Student: What is the target?

Tutor: It is At5g61220, a protein from the mustard family, Brassicaceae.

Student: Here is its sequence: MVSSSEVLSLCRALLRAGRQFPDYNIREYSKRRTLDGFRMNKNLTDPSKVTEAYAEAKKQLFVAERVLKVYLAYPPKTKNIMEVKLQ

And here is the starting nanobody: EVQLVESGGGLVQPGGSLRLSCAASGRLSNLEAIGWYRQAPGKGRELVAGIDVKKKKTGYADSVKGRFTISRDNAKNTLYLQMNSLRPEDTAVYYCAFFVFDDKDESIIFQDYWGQGTLVTVSS

Computed backbone of the complex, before any changes:
């Protein structure tokens, strides 16, 4: 059974990953999806549904971390402050 | 459905060169990132080289800087990895990956697509 501390830890990890995306729209979407998903999972009472939702969120964290590797490989450690300007 | 097919792997001597190709088929909208990853025996899959599609910028792992070049032919929907000055530690299965931003499926942020991999062996 997935514990509440495991759910909170995953939520924090997803929020940390989402804040690192260089695109404003993707950052805001990822934040909204993470918070909405966490809120909906807190309302779940069926343990099998909670486990399934947790597994899906972990898959999304894995994908997000791989995408971030591409974004952060250039430039290596410096964020571009101009990335907040609209296109 | 999106399919990725890698090619160009093989056996090569240290100091040699190989060019990997990744042909993508299917519809790709909202493509955000693409890259080459590799997995050596007993190790995890690591980024080798990547392209931030919107900013049109490339990045490389420190271990391959100056030796490998990632490039893309948008018209042919093909990703390349030119590998020069190959070393035994470059031996791995190489995978291409495409990452699509998907704001239509409320359960995901990115859809990832991976090829089946192409083996590169650098051995004397």
């Amino acid at each position: 059974m997935v514990s509440s501390s495991e759910v909170l830890s995953l939520c924090r990890a997803l929020l940390r990953a989402g804040r690192q995306f260089p695109d404003y729209n993707i950052r805001e979407y990822s934040k909204r999806r993470t918070l909405d998903g966490f809120r909906m999972n807190k309302n779940l009472t069926d343990p099998s549904k909670v486990t399934e939702a947790y597994a899906e969120a972990k898959k999304q964290l894995f994908v997000a971390e791989r995408v971030l590797k591409v974004y952060l490989a250039y430039p290596p450690k410096t964020k571009n402050i101009m990335e907040v300007k609209l296109q | 459905e999106v399919q990725l097919v890698e090619s160009g792997g093989g056996l090569v001597q240290p100091g040699g060169s190989l060019r990997l190709s990744c042909a993508a088929s299917g519809r790709l909208s909202n493509l955000e990132a693409i890259g080459w990853y590799r997995q050596a025996p007993g190790k995890g899959r690591e980024l080798v080289a990547g392209i931030d599609v919107k900013k049109k910028k490339t990045g490389y792992a420190d271990s391959v800087k100056g030796r490998f070049t990632i490039s893309r032919d948008n018209a042919k929907n093909t990703l390349y990895l030119q590998m020069n000055s190959l070393r035994p530690e470059d031996t791995a299965v190489y995978y291409c990956a495409f990452f699509v931003f998907d704001d239509k499926d409320e359960s995901i942020i990115f859809q990832d697509y991976w090829g089946q991999g192409t083996l590169v062996t650098v051995s004397s």

Where do they meet?

Tutor: With each chain numbered sequentially, the site is mostly helical. One stretch of the target presents Ile26, Tyr29, Ser30 and Arg33, near loop residue Phe21; another presents Gln60, Val63, Arg66, Val67, Val70 and Tyr71. The nanobody covers them with its CDR loops, especially CDR3, and some framework. All structures here, and all verdicts on whether binding rises, falls or holds, come from computation, not measurement.

Student: Each mutant edits the best nanobody so far, the parent. What happens with E32L in CDR1 and D112F in CDR3?

Tutor: The mutant is inferior by the score. In the parent, Glu32 touches target Ile26 and hydrogen-bonds to target Tyr71, while Asp112 rests on target Val63. The mutant cannot be placed reliably, so contacts cannot explain the loss.

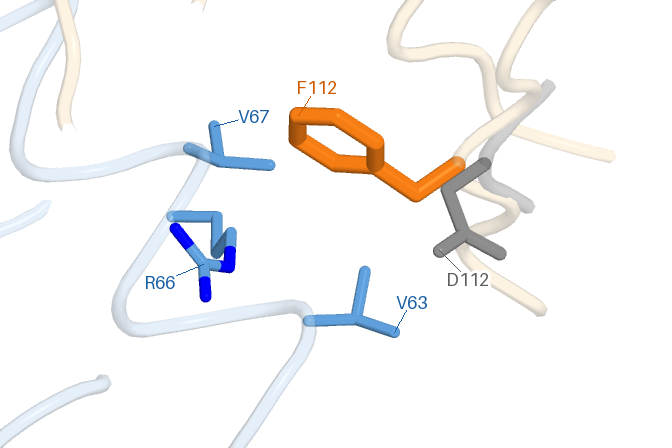
D112F, laid onto the parent's pose near target Val63, Arg66 and Val67, with the old side chain gray, the new orange and the target's residues blue. Throughout, dashed lines are the polar contacts of just the one model drawn; the discussion ignores those that don't recur across predictions.

Student: What about E106S and I109L, both in CDR3?

Tutor: They are predicted to stabilize the complex, and both carry forward. Ser106 keeps the backbone hydrogen bond to target Arg33, though it loses glutamate's packing there. Leu109 retains isoleucine's contacts with the target's Tyr29, Ser30 and Gln60 and also reaches its Phe21. Leucine branches farther from the backbone, which may fit better, but neither edit is isolated.

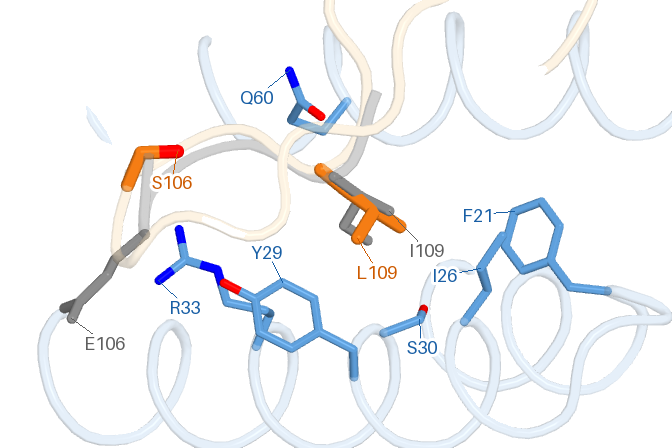
I109L and E106S with target Phe21, Tyr29, Ser30, Arg33 and Gln60.

Student: And E32L with F101W in CDR3?

Tutor: Computed binding is about level, so the parent stays. Leu32 exchanges the hydrogen bond to target Tyr71 for nonpolar contact with that ring and target Val67. Trp101 covers target Ile26 and Tyr29, as phenylalanine does. Binder Lys54 gains a salt bridge to target Asp23, but binder Phe110 leaves target Val67, so gains and losses may cancel.

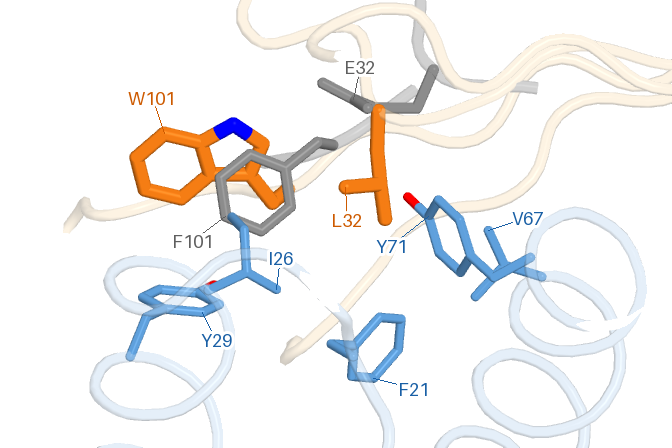
E32L and F101W with target Ile26, Tyr29, Val67 and Tyr71.

Student: How does A33V in CDR1 fare with D103S in CDR3?

Tutor: Computed binding goes up, making this the parent. Binder Ala33 reaches only target Val70, whereas valine also meets the target's Val67 and Tyr71, plausibly filling hydrophobic space. Ser103 preserves aspartate's backbone hydrogen bond to target Tyr29. Binder Glu32, meanwhile, loses its bond to Tyr71.

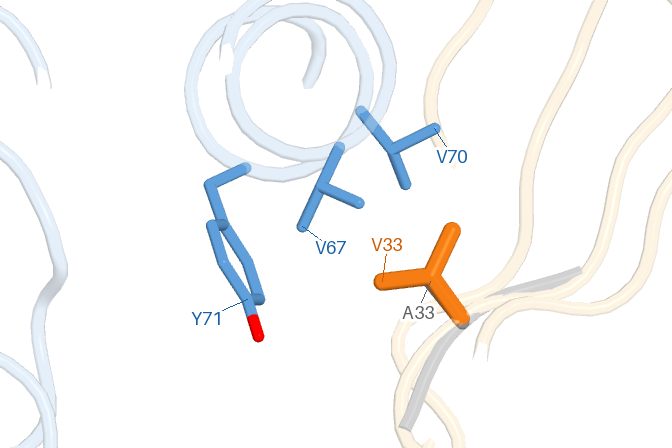
A33V beside target Val67, Val70 and Tyr71.

Student: What do S107G and I108R do in CDR3?

Tutor: The score hardly moves, and neither is kept. Gly107 makes a backbone hydrogen bond to target Gln60, which serine only grazes. Arg108 adds a salt bridge with target Glu56. Possibly offsetting these, binder Phe99 loses target Arg66, and binder Asp105 loses its backbone bond to target Arg33.

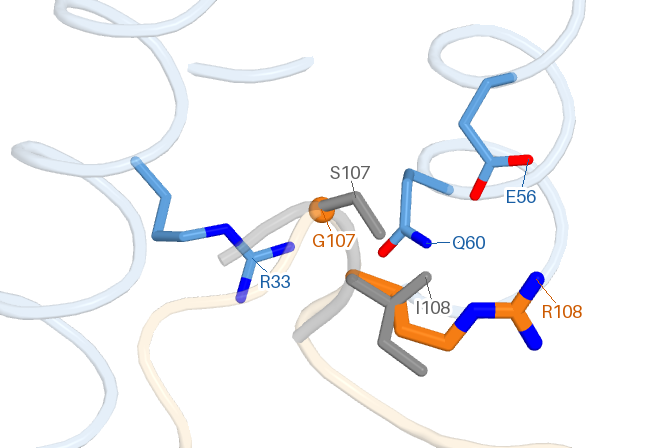
I108R and S107G with target Arg33, Glu56 and Gln60.

Student: Suppose I108R comes with K57R in CDR2.

Tutor: That pair is expected to hurt. Arg57 lies against target Tyr74 just as lysine does. Arg108 again pairs with target Glu56, but now lacks the backbone hydrogen bond to target Arg33 that isoleucine makes. In neither mutant does the salt bridge bring a net gain.

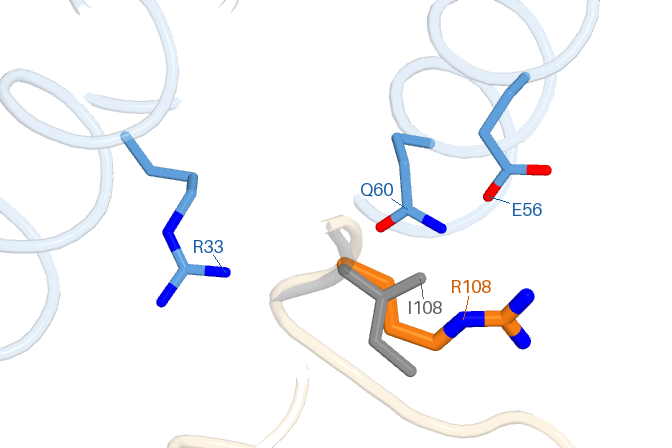
I108R with target Arg33, Glu56 and Gln60.

Student: What about D102N and S106E in CDR3?

Tutor: They are predicted to be roughly neutral, leaving the parent in place. Residue 102 only brushes the target either way, and Glu106 makes the same backbone hydrogen bond to target Arg33 as serine. A bond through the backbone can tolerate quite different side chains.

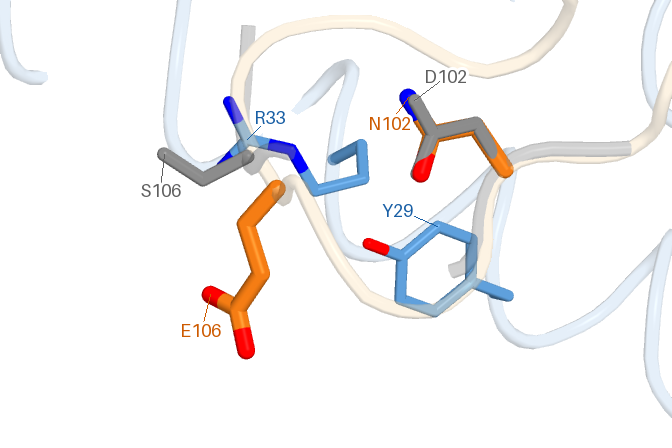
S106E and D102N near target Tyr29 and Arg33.

Student: And E32L with F101W on the present parent?

Tutor: Here the pair is superior by the score and is adopted. Glu32 is by now scarcely engaged, so leucine gains contact with target Ile26 without sacrificing a hydrogen bond. That may be why the same edits fare differently alongside Val33 and Ser103. Trp101 still covers target Ile26 and Tyr29, binder Lys54 pairs with target Asp23, and binder Asp102 replaces Ser103 in bonding to Tyr29.

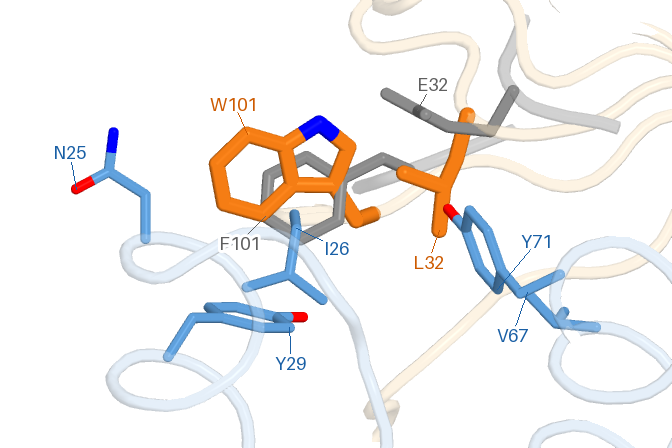
F101W and E32L with target Ile26, Tyr29, Val67 and Tyr71.

Student: What follows from D102Y and F110I in CDR3?

Tutor: Computed binding goes down sharply. In this parent, Asp102 engages target Tyr29 and forms a salt bridge with target Arg33; uncharged tyrosine finds no lasting partner. Phe110 nestles among the target's Phe21, Ile26 and Ala64, with a backbone bond to its Gln60. Isoleucine keeps only Phe21 and adds target Val63. The nanobody shifts, and its Trp101 loses its contacts too.

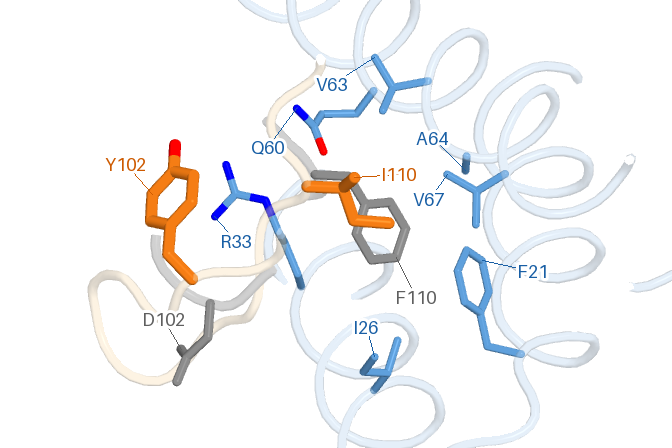
F110I and D102Y with target Phe21, Ile26, Arg33, Val63 and Ala64.

Student: How about S103R, L109F and D112N, all in CDR3?

Tutor: They are predicted to destabilize the complex greatly. Leu109 sits snugly against the target's Tyr29, Ser30 and Gln60, while phenylalanine hardly engages, perhaps because its rigid ring is too bulky. Arg103 touches Tyr29 but forfeits serine's backbone bond to target Arg33. Asn112 stays on target Val63.

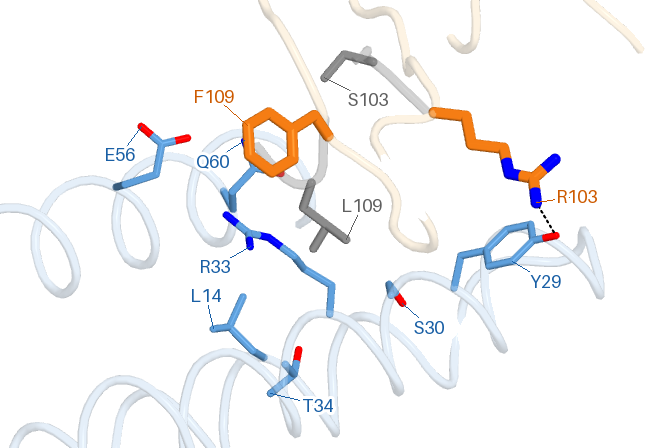
L109F and S103R with target Tyr29, Ser30, Arg33 and Gln60.

Student: And L32V with W101Y?

Tutor: This mutant scores as inferior. Tyr101 keeps tryptophan's partners, target Ile26 and Tyr29, with a smaller ring. Val32 only skims Ile26, apparently too short to reach as leucine does. Either reduction in nonpolar surface could matter.

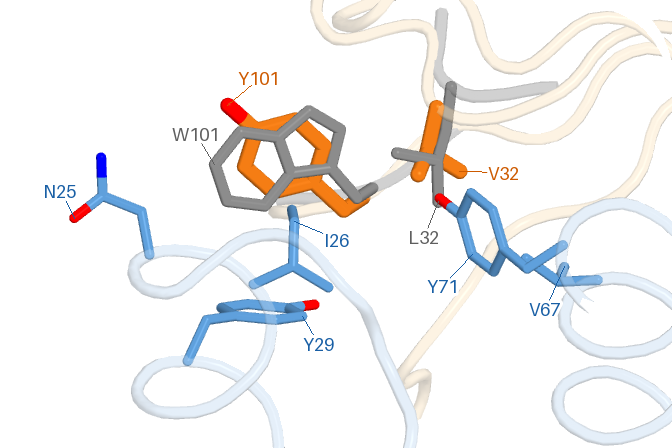
W101Y and L32V with target Ile26, Tyr29, Val67 and Tyr71.

Student: What does T58W in CDR2 do with F110M?

Tutor: The pair is expected to hurt badly. Residue 58 remains peripheral, near target Tyr74. Met110 keeps target Phe21 and the backbone bond to target Gln60, but trades the target's Ile26 and Ala64 for its Val63 and Val67. A flexible chain may substitute poorly for a flat ring. Binder Asp102 also loses its bond to target Tyr29.

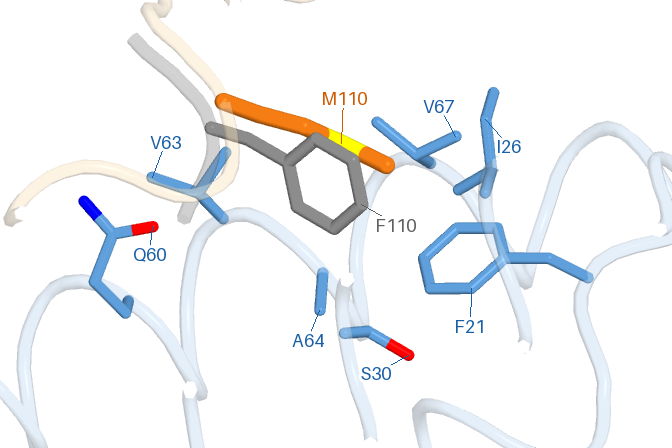
F110M among target Phe21, Ile26, Val63, Ala64 and Val67.

Student: And T58L, D102E and F110L together?

Tutor: Computed binding falls a long way. Leu58 is still marginal. Glu102 has aspartate's charge yet holds no stable contact, suggesting length matters as well. Leu110 touches target Val63 and Ala64 but misses target Phe21 and Ile26. Every replacement of Phe110 loses Ile26, though each comes with other edits.

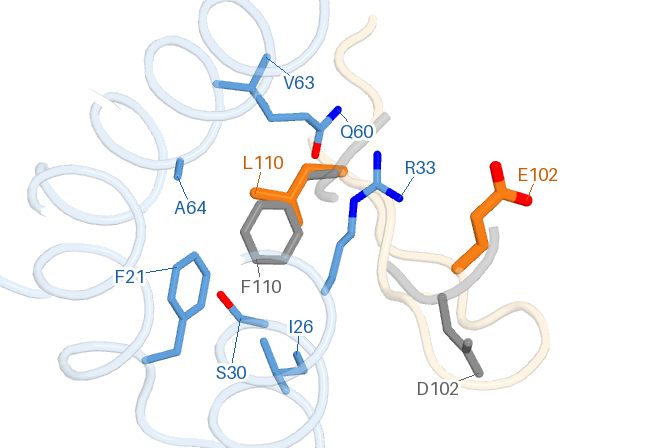
F110L and D102E with target Phe21, Ile26, Arg33, Val63 and Ala64.

Student: What about K55S in CDR2, with F99Y and S106T in CDR3?

Tutor: They are expected to help, and this becomes the parent. Tyr99 keeps phenylalanine's contacts with target Val63 and Val67 and hydrogen-bonds to target Arg66, presumably through its added hydroxyl. Thr106 leans on target Arg33, which serine only brushes, and residue 55 contributes little contact either way. Binder Asp112 gains a salt bridge to Arg66, binder Arg45 leaves that like charge, and binder Asp52 bonds to target Tyr71. The credit cannot be divided.

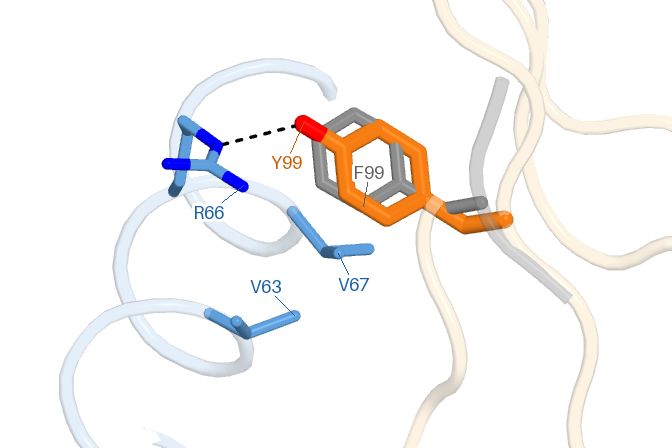
F99Y beside target Val63, Arg66 and Val67.

Student: How do L32E and S103L fare?

Tutor: They are far inferior by the score. The parent's Leu32 touches target Ile26, and its Ser103 has a backbone bond to target Arg33. No dependable arrangement emerges for the mutant, leaving the cause open; earlier parents do accommodate Glu32.

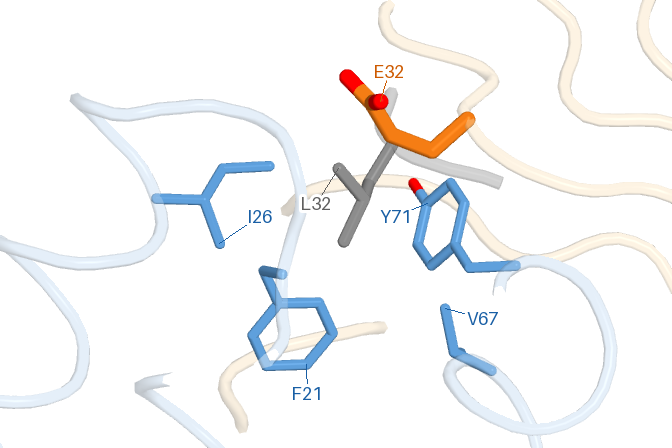
L32E near target Phe21, Ile26, Val67 and Tyr71.

Student: And G59D in CDR2 with L109F?

Tutor: A large destabilization is predicted. The mutant's placement is too uncertain for reading contacts. Phenylalanine may again be a poor substitute for leucine against target Tyr29 and Ser30, but putting a charge at Gly59, near target Val70, could also be responsible.

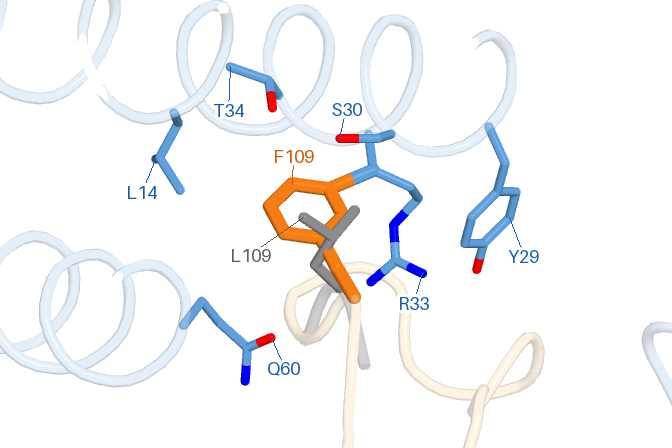
L109F with target Tyr29, Ser30, Arg33 and Gln60.

Student: What happens with L32W, T106S and I108V?

Tutor: Computed binding goes down steeply. Beyond leucine's contact with target Ile26, Trp32 reaches the target's Phe21 and Val67 and hydrogen-bonds to its Tyr71. However, binder Phe110 loses Ile26, perhaps crowded out. Ser106 swaps packing on target Arg33 for a backbone bond, Val108 loses target Gln60, and binder Asp102 loses its salt bridge. One residue's extra contacts need not improve the whole.

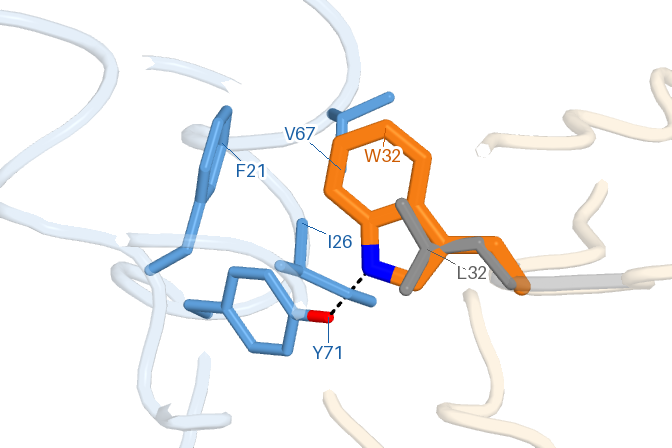
L32W with target Phe21, Ile26, Val67 and Tyr71.

Student: Which design is best overall?

Tutor: The parent formed by K55S, F99Y and S106T. It scores far above the start and has a confidently predicted interface. It carries E32L, A33V, K55S, F99Y, F101W, D103S, E106T and I109L: EVQLVESGGGLVQPGGSLRLSCAASGRLSNLLVIGWYRQAPGKGRELVAGIDVKSKKTGYADSVKGRFTISRDNAKNTLYLQMNSLRPEDTAVYYCAFYVWDSKDTSILFQDYWGQGTLVTVSS

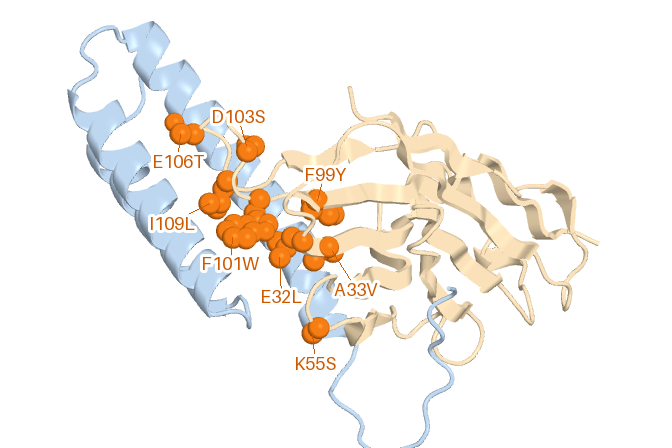
The final complex, with the target pale blue, the binder pale orange and side chains differing from the start as orange spheres.

Student: So what does this target want from a binder?

Tutor: The predictions favor a closely fitted hydrophobic center, although edits always come in groups, so individual preferences are inferred. Binder Phe110, Trp101 and Leu32 surround target Ile26, binder Leu109 fits against target Tyr29 and Ser30, and binder Val33 covers target Val67, Val70 and Tyr71. That suggests aromatics at 101 and 110, leucines at 32 and 109, and a small branched residue at 33.

Around this center, they favor polar partners for the target's arginines: binder Asp102 and the CDR3 backbone for Arg33, and binder Tyr99 and Asp112 for Arg66. They disfavor designs that remove the ring at 110, put one at 109, enlarge residues 102 or 103 substantially, or place valine or tryptophan at 32.